Engineer: A methionine sits amid a helical face of our target, an Apea-like HEPN domain-containing protein from an unclassified Mesorhizobium.

The target sequence is: MSNPWDPYPFPLFADQSDSVLYEAIGRTLDRWEWVEFELARMYSLFVGDPEWSKMQEYGSGNIFRDRLSVLSQAAANWFRKHPCQSAEGEYNSLVIQAKGFADRRNEVAHGMVMDVKDFLFWKDKLKLAAPNVPQILLVPPYYLLRKHDNLGLPGFGYSSVELQALMMRLFRLTDAINGFNLRVWPIESR

The starting minibinder is: RIRFYFRDYDDDDEEVKKVLEVVEKAIDNNDLSEDEVEDLYESIYFGVDTGRTIEEFEYFLKLLFK

Folding the sequences together gives this model.
């Protein structure tokens, strides 16, 4: 059984242009921010602000973990006042998903765009690599010890294909959080 | 939807026809919202514009839908 936020398998195909990969990286990072945007809206609802004026209180956390802590406090208080097991279950599921995808976003944000056509590990993984054609991937920088296994092999690799799959999964999460927020909004406005 | 994204491509382009067949099968096999279908077509157009092969599209769809 696998989760949509689990690590991707190593790419079978690379990009032949770094501009293709840079565009996919940028769009992926933008879609992550829309996930956080909807979480900030959720926070504002939990603290009783249907006009969204308190979204920046969510953003007072410097890192995602701290922003989630701000949200979690508001959620606990809100569900104490509005007990609903199904809604609290849905909230918990959305937070678990956001935590999982944050790991993928960190890989994307801290990776390097490299031509890997001459690296033995990637030659073995890329089934359709042609000689003398660039094979562009987003990979962990060599100096990040914890992103490589005990044999020095990279812990992740992304082509534009993996990034587009991630983009769509982030879109689905954003849409799921928005849907939750719309159901909470009618309760607050009453 | 599909016509908007591919209106500039020749109807006789065999590679585009093959891509569209694969995409339509994926849509039929999954319960996608209108917004998800639109997002999928945008992703497919990006791949066509950048020269993805049929095998790369099939791999993308497997990755996306497990």
């Amino acid at each position: 059984m696998s989760n949509p936020w689990d690590p991707y398998p190593f790419p079978l195909f690379a990009d032949q242009s770094d501009s293709v990969l840079y565009e996919a990286i940028g769009r992926t990072l933008d879609r992550w921010e829309w996930v956080e945007f909807e979480l900030a809206r959720m926070y504002s609802l939990f603290v009783g602000d249907p006009e969204w004026s308190k979204m920046q209180e969510y953003g007072s956390g410097n890192i995602f973990r701290d922003r989630l802590s701000v949200l979690s406090q508001a959620a606990a208080n809100w569900f104490r006042k509005h007990p609903c097991q199904s809604a609290e279950g849905e909230y918990n599921s959305l937070v678990i998903q956001a935590k999982g995808f944050a790991d993928r976003r960190n890989e994307v944000a801290h990776g390097m765009v490299m031509d890997v056509k001459d690296f033995l590990f990637w030659k073995d993984k890329l089934k359709l690599a042609a000689p003398n054609v660039p094979q562009i991937l987003l990979v962990p920088p060599y100096y990040l010890l914890r992103k490589h296994d005990n044999l020095g092999l990279p812990g992740f690799g992304y082509s534009s294909v993996e990034l587009q799959a991630l983009m769509m999964r982030l879109f689905r999460l954003t849409d799921a959080i928005n849907g939750f927020n719309l159901r909470v909004w009618p309760i607050e406005s009453r | 939807r599909i016509r908007f994204y591919f209106r500039d491509y020749d109807d006789d382009d065999e590679e585009v026809k093959k891509v569209l067949e694969v995409v339509e099968k994926a849509i039929d096999n999954n319960d996608l919202s209108e917004d998800e279908v639109e997002d999928l077509y945008e992703s497919i157009y990006f791949g066509v514009d950048t020269g993805r092969t049929i095998e790369e599209f099939e791999y993308f769809l497997k990755l996306l839908f497990k």

Analyst: That is the target's M168, which the binder approaches with its second and third helices. All structures and binding effects here are computed, not measured.

Engineer: The first round is F46→I/E55→Q/Y59→H. Binder F46 rests on target V20, E23 and Q164, and E55 on F13. Y59 meets L12, F13 and V161 and hydrogen-bonds to E162. Does binding improve?

Analyst: No, it is predicted to worsen, so the start remains the parent, our running best. No reliable placement emerges. Shrinking two aromatics may leave the surface poorly covered.

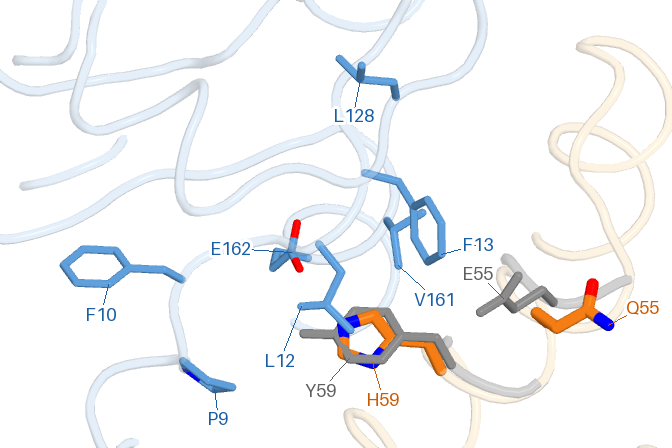
Y59→H and E55→Q near target L12, F13 and E162, with old side chains gray, new ones orange and target residues blue. In every panel, a dashed line is a polar contact in that particular model; the text goes by what most predictions agree on, which may be fewer bonds.

Engineer: Rate E55→V/E56→L/F60→S. Both glutamates lie against target F13, and F60 against V161, Q164 and A165.

Analyst: It hurts in the prediction, and the parent stays. The binding geometry is uncertain, but serine plausibly cannot replace the phenyl ring's nonpolar surface.

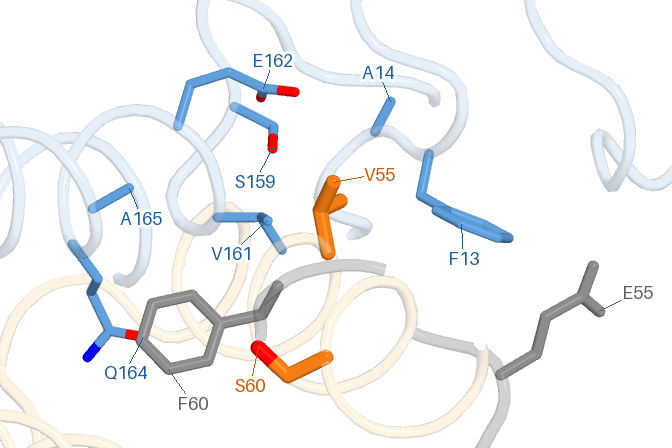
F60→S and E55→V near target F13, V161 and A165, with the variant overlaid on the parent's pose.

Engineer: What happens with N30→H/D35→S/L64→A? N30 has no lasting contact, D35 touches target F171, and L64 meets A165 and M168, its backbone bonding to R169.

Analyst: Predicted binding improves, making this the parent. H30 stays off the target, S35 keeps F171, and A64 only grazes its neighbours. Binder F60 gains M168, though Y59 loses its hydrogen bond. Less bulk at 64 may let the helix settle differently, but no substitution is tested alone.

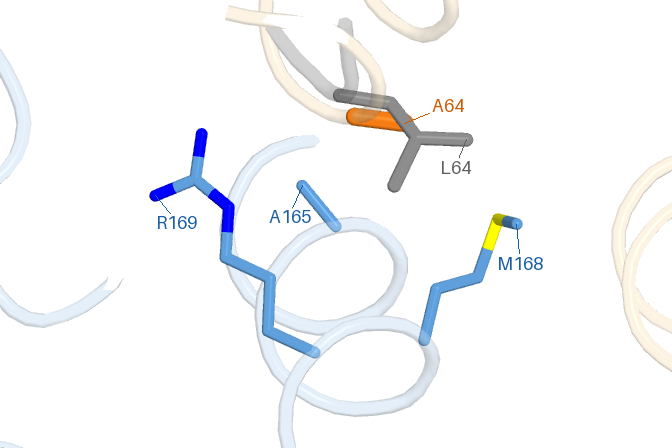
L64→A beside target A165, M168 and R169.

Engineer: Does F46→H/R52→K bind better? F46 still covers target V20, E23 and Q164, while R52 touches V161 and hydrogen-bonds to S160 and Q164.

Analyst: No, modelled binding falls, and we keep the parent. The complex is too uncertain to read. Both replacements lack some of the originals' flat surface, which may matter here.

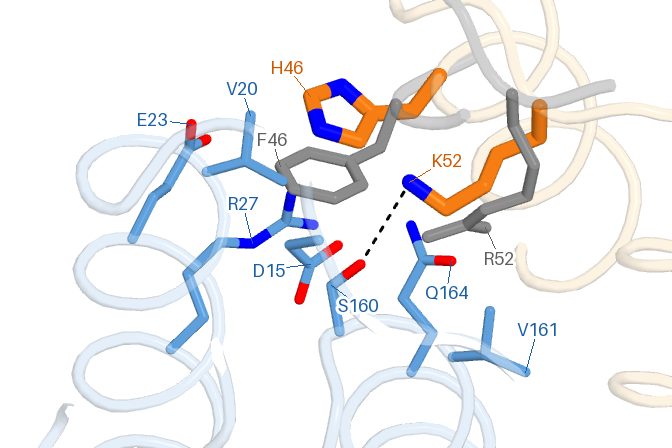
R52→K and F46→H near target V20, E23, S160 and Q164.

Engineer: Rate F46→W/Y59→R. F46 has those same partners, and Y59 lies on target L12, F13 and V161.

Analyst: It helps, by prediction, and both carry forward. W46 adds target S160 and a hydrogen bond to E23, which phenylalanine cannot donate. R59 keeps tyrosine's packing, bonds to the F10 backbone and forms a salt bridge with E162. Each seems to combine packing with polar pairing, although binder E42 loses its bridge to R27.

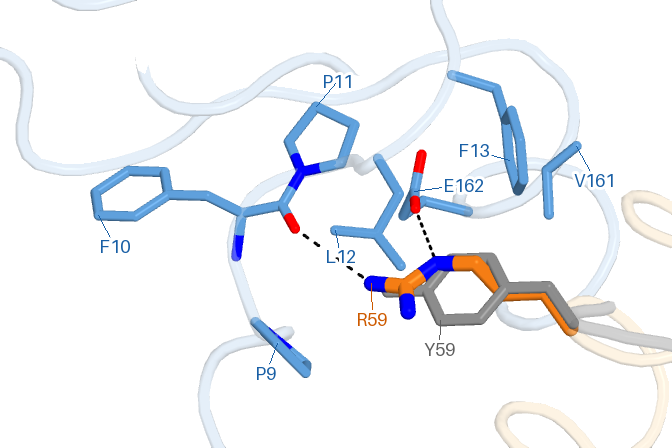
Y59→R among target F10, L12, F13 and E162.

Engineer: What follows from I44→F/E56→Y/A64→S? I44 has no regular target partner, E56 touches target F13 and V161, and A64 touches A165 and M168.

Analyst: Predicted binding deteriorates sharply, so the parent stands. With no dependable pose, the cause is unclear. The larger rings might crowd the binder's fold or the interface.

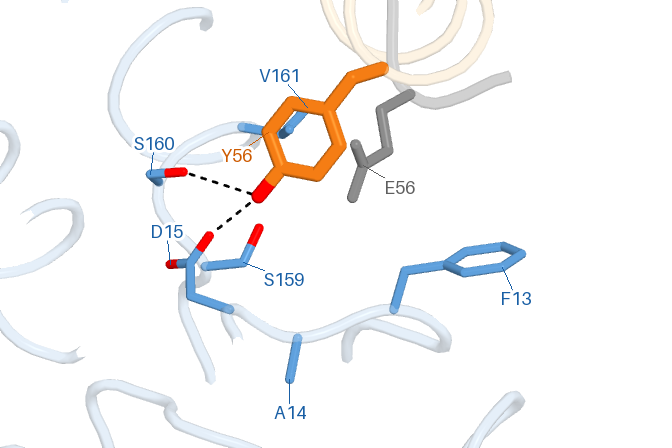
E56→Y near target F13, S160 and V161.

Engineer: Is R52→W/E56→Q an improvement? R52 bonds to target S160 and Q164 and touches V161, and E56 sits against F13 and V161.

Analyst: Yes, computed binding rises, giving a new parent. W52 retains a hydrogen bond to S160 and lies across S160, V161 and Q164, while Q56 keeps glutamate's contacts. Binder W46 also reaches A24. The broad indole may cover this patch better, suggesting that positive charge is dispensable at 52.

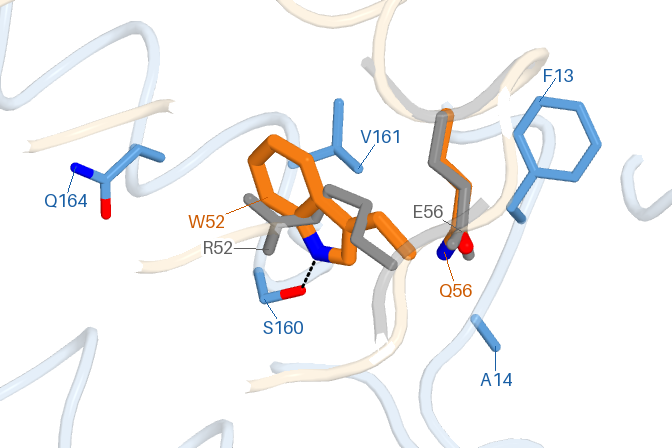
R52→W and E56→Q near target F13, S160, V161 and Q164.

Engineer: Rate S35→P/W46→F/W52→D. S35 touches target F171. W46 spans V20, E23, A24, R27 and S160, bonding to E23, and W52 covers S160, V161 and Q164.

Analyst: It hurts badly in the model, and none is kept. No trustworthy arrangement appears. Losing both indoles is a likely cause, and proline may disturb the second helix. Phenylalanine served at 46 earlier, so it is unlikely to explain everything.

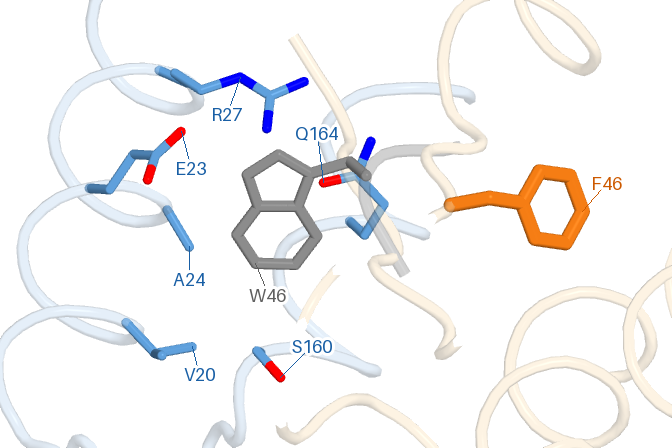
W46→F near target V20, E23 and R27, with the variant superimposed on the parent's pose.

Engineer: What happens with Y5→A, at a loop position with no consistent target contact?

Analyst: Binding probably stays level, and the parent keeps Y5. Alanine makes no stable contact either, as expected away from the interface.

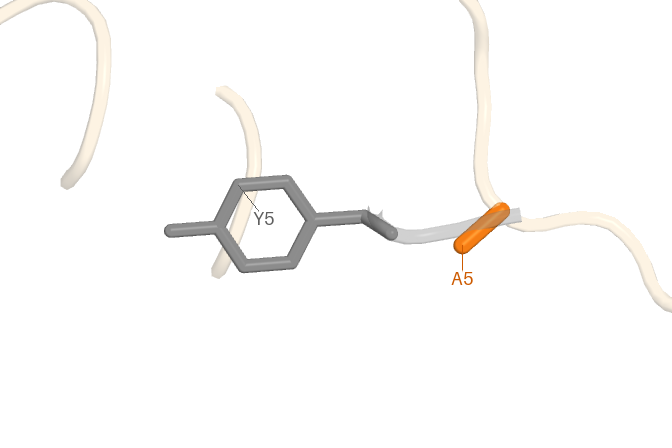
Y5→A, with no target residue close enough to draw.

Engineer: Does E36→I strengthen binding? E36 lies against target R172 and forms a salt bridge with it.

Analyst: No, predicted binding drops steeply, so E36 stays. Isoleucine loses touch with the target and the binder shifts. Binder S35 leaves F171, D39 loses its bridge to R31, and L40 leaves M168. This lone substitution suggests that the charge pair anchors that end of the helix.

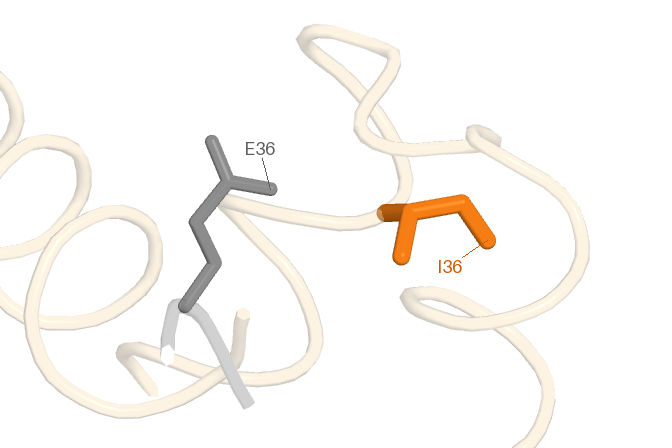
E36→I, with the old binder overlaid on the new pose and no target residue near enough to show.

Engineer: Rate L32→F/S35→W/F65→M. L32 just brushes target R172, S35 touches F171, and F65 rests on M168.

Analyst: It hurts predicted binding, leaving the parent unchanged. F32 merely skims M168, W35 still meets F171, and M65 loses steady contact. Binder S43 and A64 also lose packing on Q164 and A165. The added bulk apparently fails to compensate.

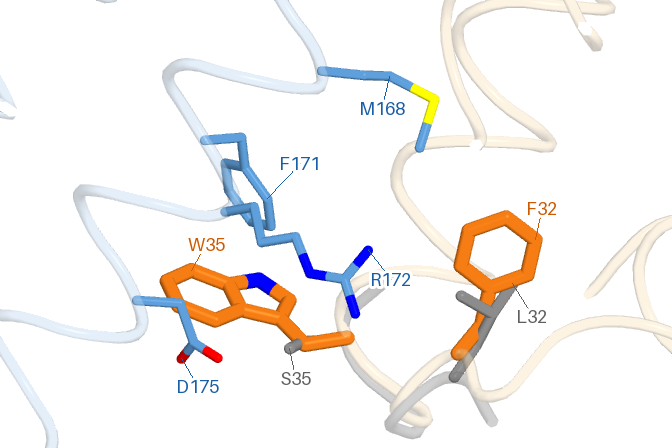
S35→W and L32→F near target M168, F171 and R172.

Engineer: What does S43→I do? S43 touches target Q164 and hydrogen-bonds to it.

Analyst: Binding probably improves, and this becomes the parent. I43 reaches target Q164, M167, M168 and F171, and binder A64 regains M168. Covering this largely nonpolar patch seems to outweigh losing the hydrogen bond, along with the S35 contact to F171 and the D39 bridge to R31.

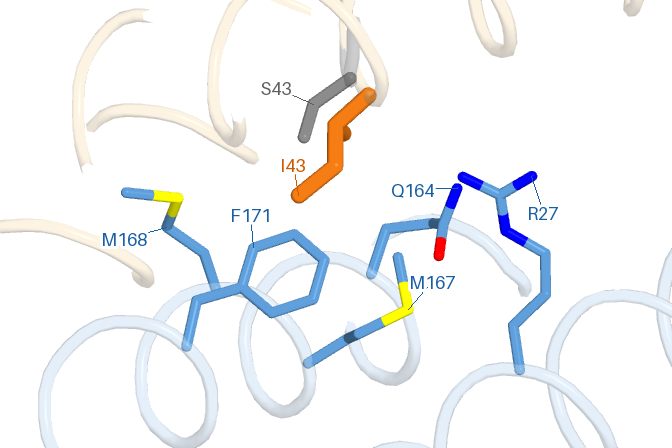
S43→I among target Q164, M167, M168 and F171.

Engineer: Does D28→R/D39→Q/T50→N bind better? D28 has no persistent contact, D39 now lies on target M168 and F171, and T50 on V20.

Analyst: Yes, modelled binding goes up, and all three carry forward. Q39 adds target M167, R28 stays clear, and N50 only grazes V20. Binder S35 and E36 pick up F171, though S35 loses a hydrogen bond to D175. A neutral amide may suit the methionines better than a carboxylate, but its share is not isolated.

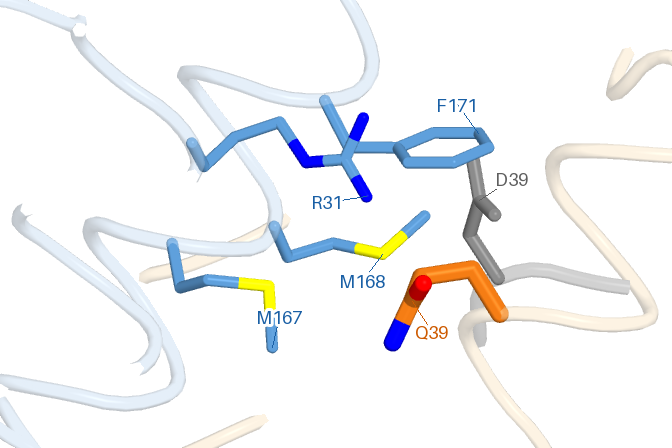
D39→Q near target R31, M167, M168 and F171.

Engineer: Rate L40→R/E42→G. L40 lightly touches target M168, and E42 lightly touches R27.

Analyst: It hurts greatly in the prediction, so we retain the parent. R40 meets M168 but brings positive charge near target R172, and G42 makes no lasting contact. Binder S33 loses its bond to D175, while S35 and E36 leave F171. Repulsion and a helix loosened by glycine could both contribute.

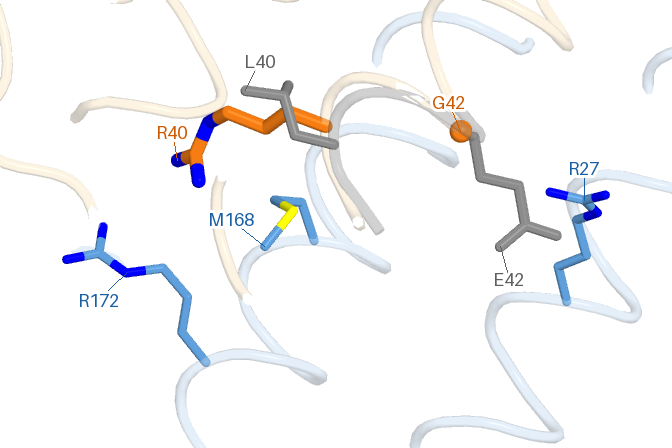
L40→R and E42→G near target R27, M168 and R172.

Engineer: What happens with I43→A/F60→I? I43 contacts target Q164, M167 and M168, and F60 contacts Q164, A165 and M168.

Analyst: Predicted binding deteriorates markedly, and the parent holds. A43 keeps only Q164, while I60 gains V161 but loses M168. Both withdraw from that methionine, probably leaving the centre underpacked.

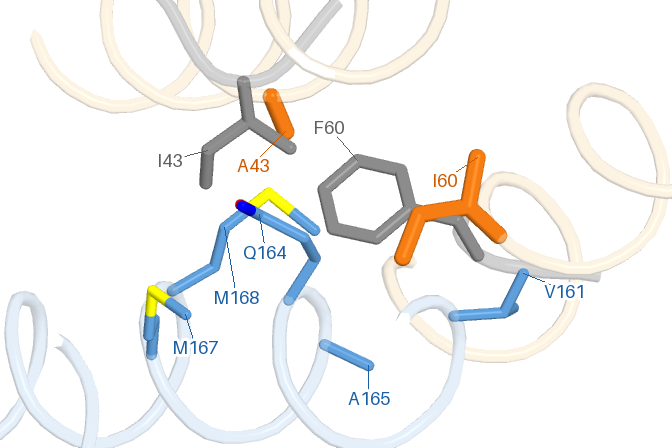
F60→I and I43→A near target Q164, A165, M167 and M168.

Engineer: Which design comes out best overall?

Analyst: The parent formed by D28→R/D39→Q/T50→N. It is predicted to bind far better than the start, with a confidently modelled interface.

Its sequence is: RIRFYFRDYDDDDEEVKKVLEVVEKAIRNHDLSESEVEQLYEIIYWGVDNGWTIEQFERFLKLAFK

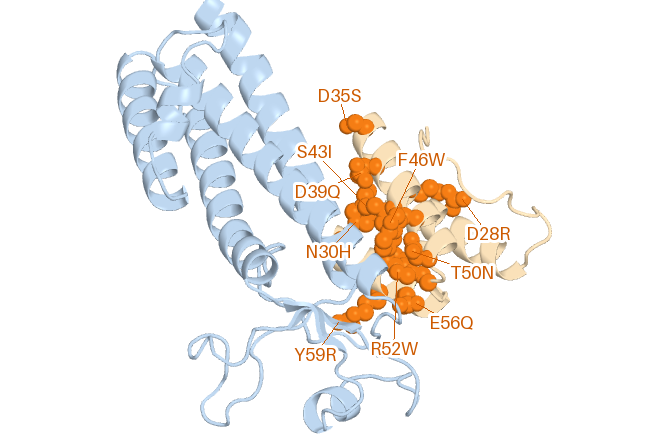
The whole final complex, with the target pale blue, the binder pale orange and side chains that differ from the start as orange spheres.

Engineer: So what does this target want from a binder?

Analyst: The predictions favor a nonpolar centre, with binder I43 and F60 over target M168, supported by neutral Q39, small A64 and F65. Alongside it, they favor broad rings that donate hydrogen bonds: W46 to target E23 and W52 to S160. Opposite charges flank the centre, with binder E36 pairing with R172 and R59 with E162. The binder backbone around 63 and 64 bonds to R169.

They disfavor losing the acid at 36, shrinking 43, 46, 52 or 60, placing positive charge near target R172, and putting glycine or proline in the second helix. The clearest evidence is for E36 and I43, each examined through a single substitution. The other preferences are inferred from contacts and combined changes.